The target is the bifunctional protein PyrR.

Target sequence: MAHEIVDGSSMQRALTRITYEIIEQNKGVDNLVFVGIKTRGVYLAQRLAKRMEQLEGVKVPVGSLDITLYRDDRHQPDHHVEPTVNATDVDVDINDKHVILVDDVLYTGRTVRAALDALMDLGRPKRISLAVLVDRGHRELPIRPDFVGKNIPTSNSETVHVAVEEYDGHEDISLENRK

Starting minibinder sequence: VRRRSSRRSRRGRRLERRRRRLRRERRPLAREYVRMYREGGDPARTDELLDQAEAVYEQIVAVNEEIERLRR

In silico complex, binder last:
């Protein structure tokens, strides 16, 4: 029962805006590193980096983090699922860099907290900023994105789905009402 | 190591100059777009700035592709 609320063209315009906002905040593209949260955050990070390369002629490194929300298959409550780090592929030195952490949907903030822990284990970045395509609300931690594509307030019964061409074969943002 | 032909070198240098001009043209459009978007400016004018910046971006991409073809 999911229905489209943002088409692919609007998604692309939002990503373009985020790209320009990052460049303005950073005063260029030097010293930037993207780290995408798998799966769709990595594709979004790759798009941002490619656009910056086209614009400025500088390759911006892209790393990835695999953050898994573990549910105990023994029927523990869903709101107690804690993310863990399964893998990191950040081959780039993040010391003294401006790291842009990228995800598709920001919800409670728990995935971001796990990603921040992983980054701080890897090095000492000068700054970590958060870019998300969708902020759906329902934050449980004091975590706020620095760059937001769309603010889409949701109820507890709703789920936001981001589809990216690279993985899903189509491109939109849809809203599903779970009953 | 053999030198590249002078025609390809001159074409490459012209493309690089065009790319520099396009990048210089795009930056103020993007800056104004971001400012207007963050300040809640007129949506029609904000969209126009983005469209202008995107038109220049597409020219940059085309120039980048041509430069890449010269390297083959």

All structures and binding effects described here are computed predictions, and only experiments could confirm them.

## Mutant 1: position 23

The change p.Arg23Glu gives a much poorer predicted binder than the starting design, our first baseline. Arg23, in the binder's first helix, hydrogen-bonds to the backbone of target Gln54 and Leu55 and lies against Leu55 and Glu56. With glutamate there, the complex cannot be modelled reliably. A likely reason is that glutamate cannot donate those hydrogen bonds and brings a negative charge close to target Glu56.

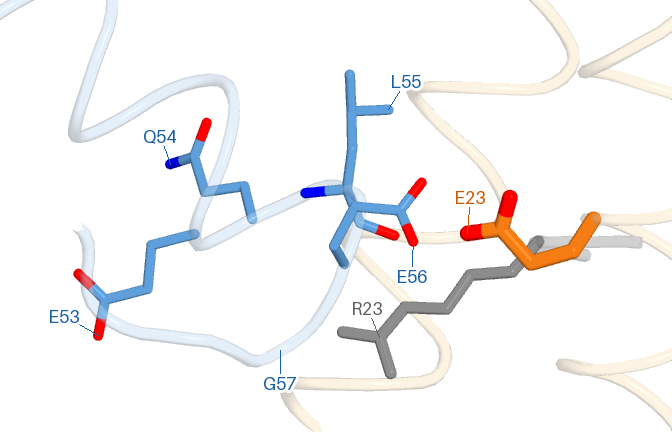
The p.Arg23Glu change near target Gln54, Leu55 and Glu56, with the old side chain in gray, the new one in orange and target residues in blue. Each close-up shows one of several predicted models, with close polar atoms joined by dashes; a bond that most other predictions lack is treated as absent in the text.

## Mutant 2: position 37

With p.Tyr37Phe, predicted binding is essentially unchanged, and the baseline stays. Tyr37, further along the first helix, both rests against target Arg17 and hydrogen-bonds to it. Phenylalanine keeps the ring contact but has no hydroxyl for the bond, which suggests that this bond adds little.

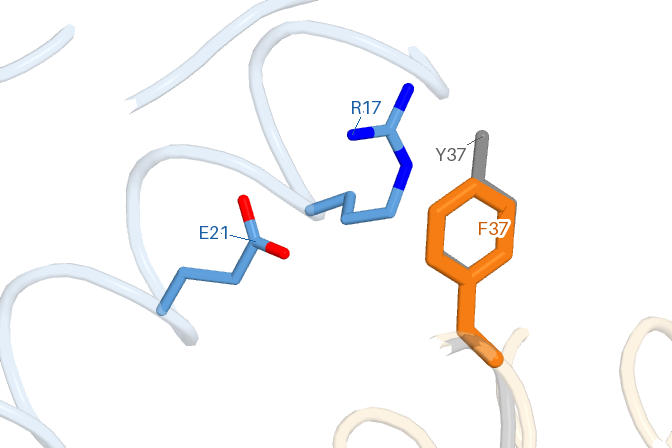
The p.Tyr37Phe change beside target Arg17 and Glu21.

## Mutant 3: positions 19, 26, 50 and 54

Combining p.Arg19Trp, p.Arg26Trp, p.Leu50Phe and p.Glu54Leu produces a better predicted binder, which becomes the baseline.

In the first helix, Arg19 has no lasting contact with the target, whereas Trp19 hydrogen-bonds to the backbone of target Gln54 and covers Glu56 and Gly57. Arg26 lies against target Tyr20 and Leu55 and forms a salt bridge with Glu56. Trp26 gives up that bridge, keeps the packing, reaches target Ile23 and hydrogen-bonds to Tyr20.

In the second helix, Leu50 touches target Arg13 and Thr16, and the larger Phe50 extends this to Arg17 and Tyr20. Binder Glu54 loses its salt bridge with target Arg51 on becoming leucine, which only grazes Arg13, Thr16 and Tyr20.

Unchanged residues adjust too. Binder Arg23 trades its bond to the target Gln54 backbone and its packing against Glu56 for a salt bridge with Glu56. Binder Tyr33 leaves target Tyr20, and binder Asn64 settles against target Gln54.

The gain plausibly comes from large rings burying more of the nonpolar surface around target Tyr20, Ile23 and Leu55. Since the four changes arrive together, none can be given the credit alone.

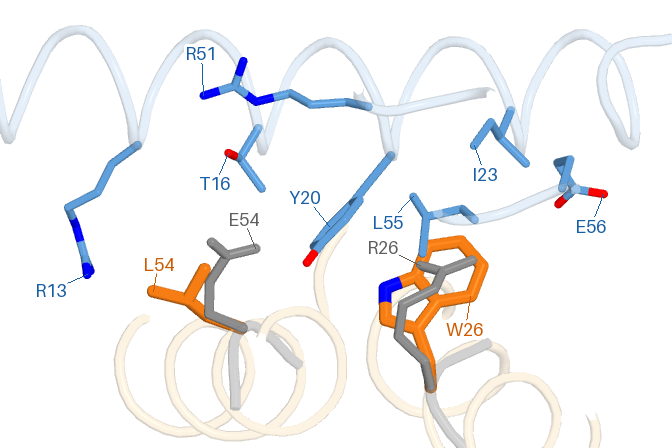
The p.Arg26Trp and p.Glu54Leu changes among target residues including Tyr20, Ile23, Arg51, Leu55 and Glu56.

## Mutant 4: positions 27, 34, 53 and 60

The set p.Arg27Lys, p.Val34Thr, p.Ala53Gln and p.Ile60Trp makes a far poorer predicted binder. In the baseline, Arg27 pairs with target Glu56, and Val34 sits against target Tyr20, Glu21 and Glu24. On the second helix, Ala53 meets target Tyr20 and Ile60 brushes target Gln54 and Leu55.

No dependable arrangement emerges for the mutant, so its contacts are unknown. Lysine keeps the charge, but threonine puts a hydroxyl into a packed site, and glutamine and tryptophan need extra room. Any of these might contribute.

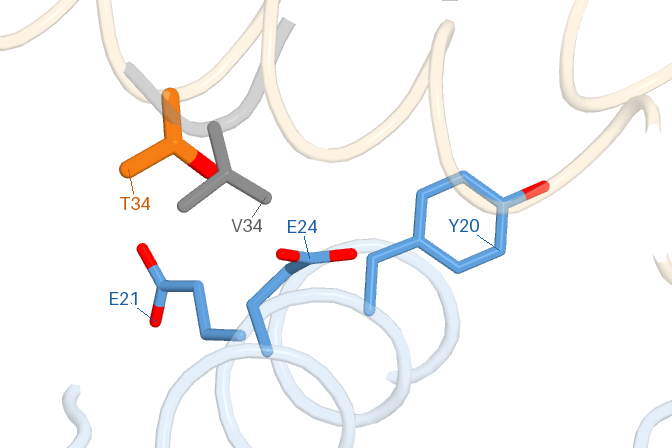
The p.Val34Thr change, with the mutant overlaid on the baseline's pose, near target Tyr20, Glu21 and Glu24.

## Mutant 5: positions 27, 33, 37 and 57

Together, p.Arg27Tyr, p.Tyr33Phe, p.Tyr37Phe and p.Tyr57Arg yield a much poorer predicted binder. Tyr27 replaces the salt bridge to target Glu56 with a hydrogen bond and touches target Ile23. Phe33 keeps target Arg17 and adds Tyr20, while Phe37 loses its hydrogen bond to Arg17 but lies against Arg17 and Glu21.

Tyr57, in the second helix, rests on target Arg51, Gln54 and Leu55. Arg57 instead meets Tyr20, hydrogen-bonds to Gln54 and puts a positive charge near Arg51. Binder Trp26 also loses target Ile23, and binder Asn64 its bond to target Gln54.

Charge repulsion and the missing salt bridge are reasonable suspects, though neither is isolated. Phe37 is a less likely cause, having been neutral alone in the starting design.

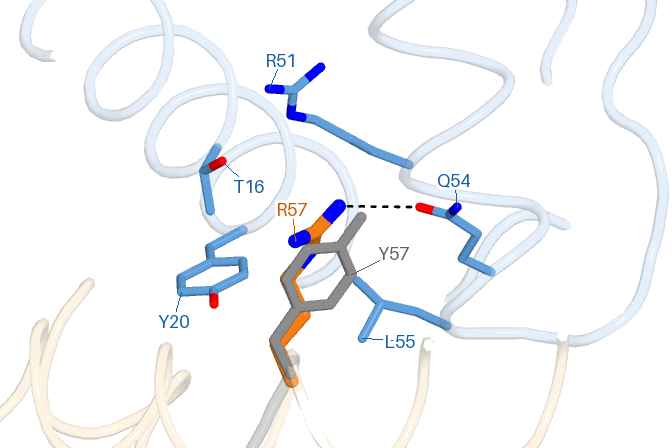
The p.Tyr57Arg change near target Tyr20, Arg51, Gln54 and Leu55.

## Mutant 6: position 38

A far poorer predicted binder results from p.Arg38Met. In the baseline, Arg38 of the first helix only skims target Glu21, Asp146 and Phe147, and methionine makes no persistent contact. So small a difference does not explain the drop. Longer-range attraction to the acidic residues may matter, since Arg38 pairs with Glu21 in the starting design, but that is conjecture.

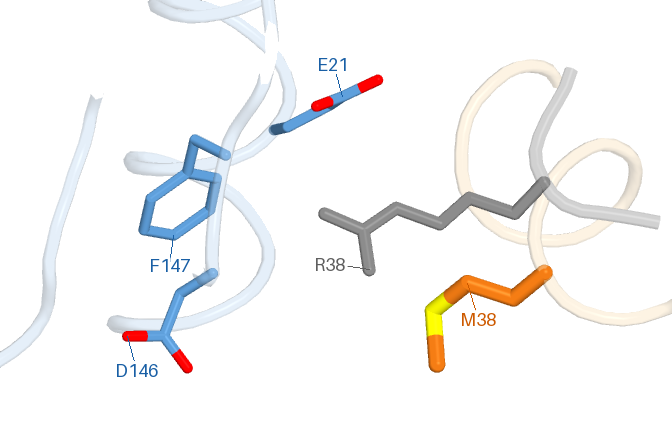
The p.Arg38Met change with target Glu21, Asp146 and Phe147.

## Mutant 7: position 60

The p.Ile60Val mutant is a poorer predicted binder. Ile60 lightly touches target Gln54 and Leu55, and the shorter valine reaches only Gln54. Meanwhile, target Gln54 swaps its hydrogen bond with binder Asn64 for one with binder Tyr57. Isoleucine's extra carbon may help fill this edge of the interface, although the contacts are too light to be sure.

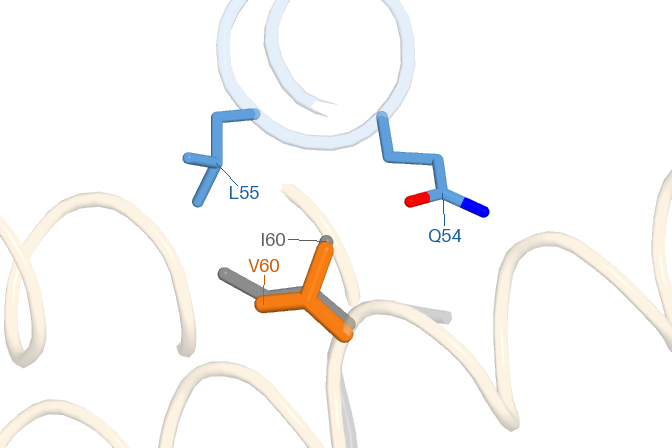
The p.Ile60Val change next to target Gln54 and Leu55.

## Mutant 8: positions 37, 53, 57 and 60

Making p.Tyr37Leu, p.Ala53Ile, p.Tyr57Phe and p.Ile60Lys at once leaves a much poorer predicted binder, with no trustworthy model of the complex. Leucine removes the ring that lies against target Arg17, and isoleucine adds branched bulk where alanine meets target Tyr20. Phenylalanine drops the hydroxyl from the ring beside target Arg51, Gln54 and Leu55, while lysine adds charge near Leu55. Crowding at Tyr20 is one possible cause, but the effects cannot be separated.

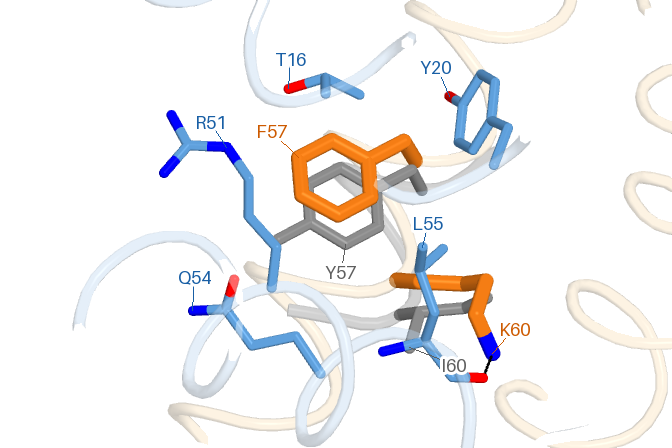
The p.Tyr57Phe and p.Ile60Lys changes with target Tyr20, Arg51, Gln54 and Leu55.

## Mutant 9: position 61

With p.Val61Ala, the design is a poorer predicted binder. Val61, in the second helix, sits firmly against target Gln54, which alanine hardly reaches. Gln54 again switches its hydrogen bond from binder Asn64 to Tyr57, and binder Trp26 loses its bond to target Tyr20. Valine's bulk probably helps seat this end of the helix.

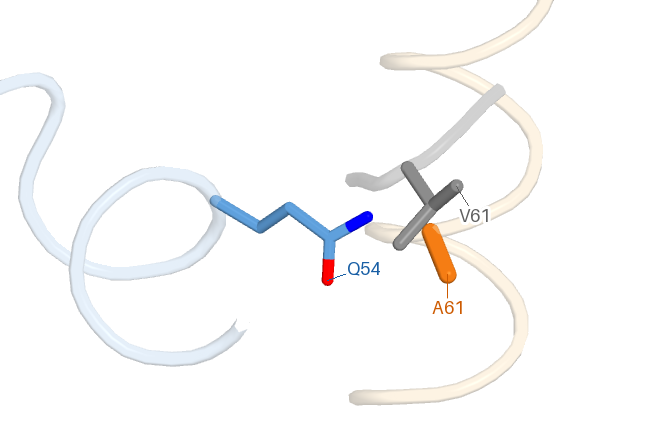
The p.Val61Ala change beside target Gln54.

## Mutant 10: position 57

The change p.Tyr57His gives a better predicted binder and is carried forward as the new baseline. Tyrosine lies against target Arg51, Gln54 and Leu55. Histidine keeps the Leu55 contact, leaves Arg51 and hydrogen-bonds to both Tyr20 and Gln54. Binder Arg23 regains its packing against target Glu56, and Tyr33 its contact with target Tyr20.

A compact, mostly uncharged ring with two nitrogens seems well suited to linking these polar groups, without arginine's full charge near Arg51. Binder Asn64 loses its hold on target Gln54 here too, so that loss alone is unlikely to explain the earlier declines.

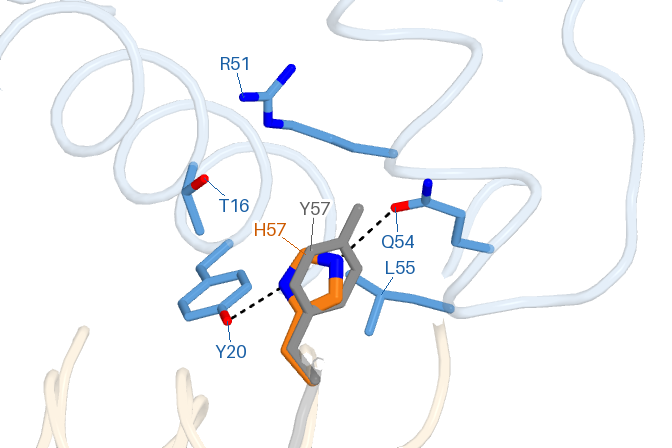
The p.Tyr57His change among target Tyr20, Arg51, Gln54 and Leu55.

## Mutant 11: positions 23, 27, 38 and 53

The combination p.Arg23Leu, p.Arg27Ile, p.Arg38Ala and p.Ala53Gly is a far poorer predicted binder, and its placement on the target is uncertain. In the baseline, Arg23 and Arg27 both form salt bridges with target Glu56, and Arg23 also bonds to the Leu55 backbone. Nonpolar side chains can do neither job. Alanine removes the charge near target Glu21, and glycine removes the methyl group against target Tyr20 and may loosen the helix. The result fits the earlier losses at positions 23 and 38 without singling out a cause.

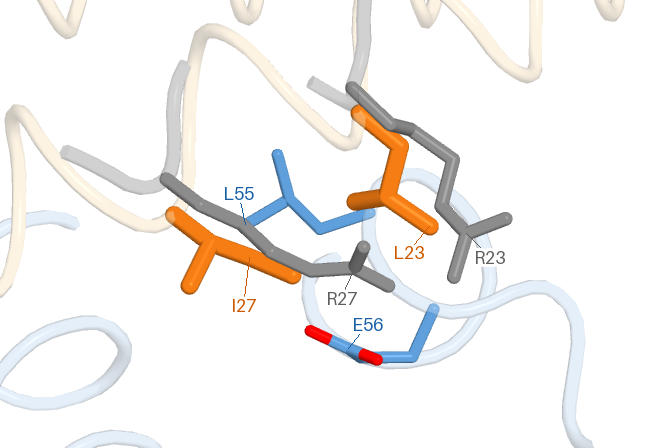
The p.Arg23Leu and p.Arg27Ile changes, with the mutant overlaid on the baseline's pose, near target Leu55 and Glu56.

## Mutant 12: positions 30, 53, 60 and 61

Introducing p.Ala30Val, p.Ala53Val, p.Ile60Asn and p.Val61Glu makes a much poorer predicted binder. Both valines contact target Tyr20, as the alanines do. Asn60 replaces a light touch on target Gln54 and Leu55 with a hydrogen bond to the Gln54 backbone, while Glu61 only brushes the Gln54 that valine sits against.

Elsewhere, binder Arg23 loses its bond and packing with target Leu55, and Trp26 its bond to target Tyr20. The valines may wedge the binder away from Tyr20, or the polar replacements may weaken packing around Gln54.

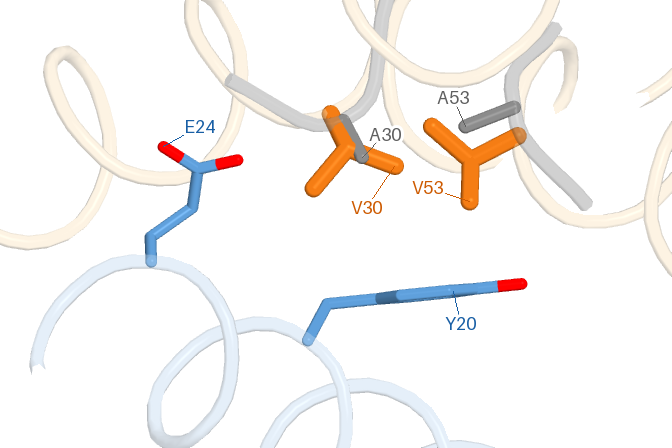
The p.Ala30Val and p.Ala53Val changes near target Tyr20 and Glu24.

## Mutant 13: position 1

The p.Val1Leu mutant is neither a better nor a poorer predicted binder, so the baseline stands. This position lies in the binder's N-terminal loop, where neither side chain engages the target consistently.

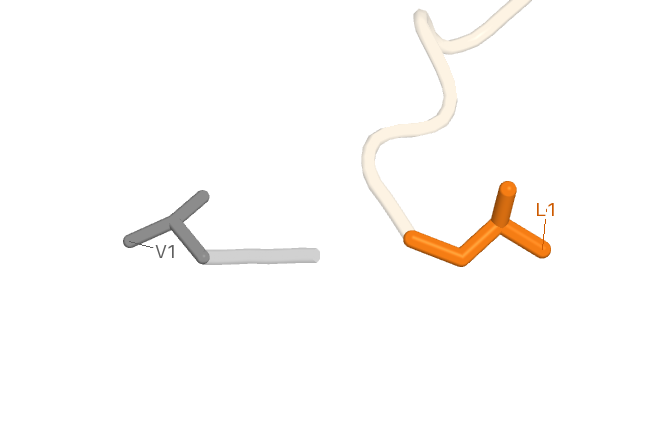
The p.Val1Leu change, with the baseline binder overlaid on the mutant's pose and no target residue near enough to draw.

## Mutant 14: position 47

Predicted binding stays about level with p.Asp47Glu, which is not kept. Asp47, in the second helix, has no lasting target contact in the baseline. The longer glutamate forms salt bridges with target Arg13 and Arg17, but binder Tyr37 loses its bond and packing with Arg17. The gain and loss may cancel, and exposed salt bridges often add little.

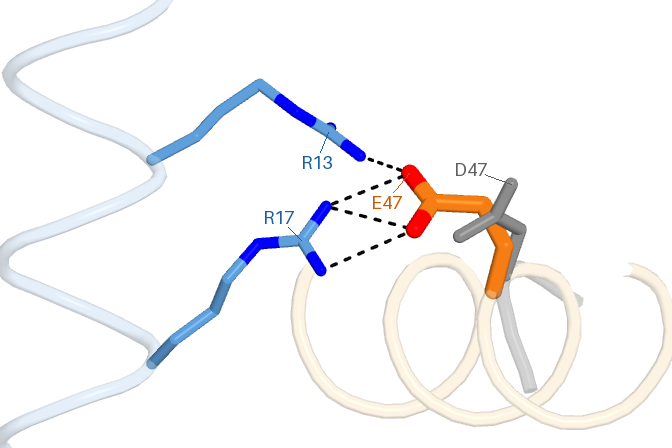
The p.Asp47Glu change with target Arg13 and Arg17.

## Mutant 15: position 2

With p.Arg2Phe, the design is a comparable predicted binder, and the baseline is retained. Neither residue makes lasting contact with the target from this loop, which probably explains why even a large chemical difference hardly registers.

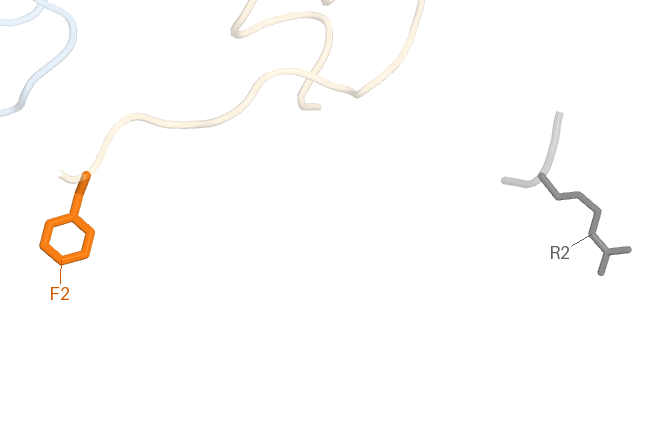
The p.Arg2Phe change, with the baseline binder overlaid on the mutant's pose and no target residue within drawing range.

## The resulting design

The best design overall is mutant 10, a better predicted binder than the starting design, with a confidently modelled interface. It carries p.Arg19Trp, p.Arg26Trp, p.Leu50Phe, p.Glu54Leu and p.Tyr57His.

Final sequence: VRRRSSRRSRRGRRLERRWRRLRREWRPLAREYVRMYREGGDPARTDELFDQALAVHEQIVAVNEEIERLRR

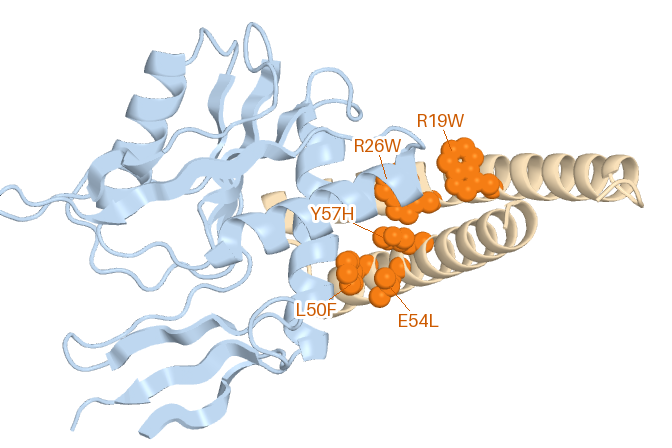
The whole final complex, with the target in pale blue, the binder in pale orange and side chains that differ from the start as orange spheres.

## What the predictions favor

The predictions favor a binder that encloses target Tyr20 and covers neighboring Ile23 and Leu55. Binder Trp26 and Phe50 supply large rings there, and Trp19 extends the coverage to target Glu56 and Gly57, although these are supported only as a group with Leu54. Ala30, Tyr33, Val34 and Ala53 complete the packing around Tyr20. Keeping both alanines looks prudent, though neither is tested alone.

Near target Gln54, the preference is for histidine at binder position 57, bonding to both Gln54 and Tyr20, backed by nonpolar Ile60 and Val61. Shortening either of those two weakens predicted binding.

Around this core, charges complement the target: binder Arg23 and Arg27 face Glu56, Arg31 faces Glu24, and Asp51 faces Arg13. The single changes argue most strongly against an acid at position 23 and, for unclear reasons, against replacing Arg38. A positive charge near target Arg51 is also suspect. Position 37 accepts either tyrosine or phenylalanine against target Arg17, while extra salt bridges from position 47 and the changes tried at the N-terminus bring no predicted gain.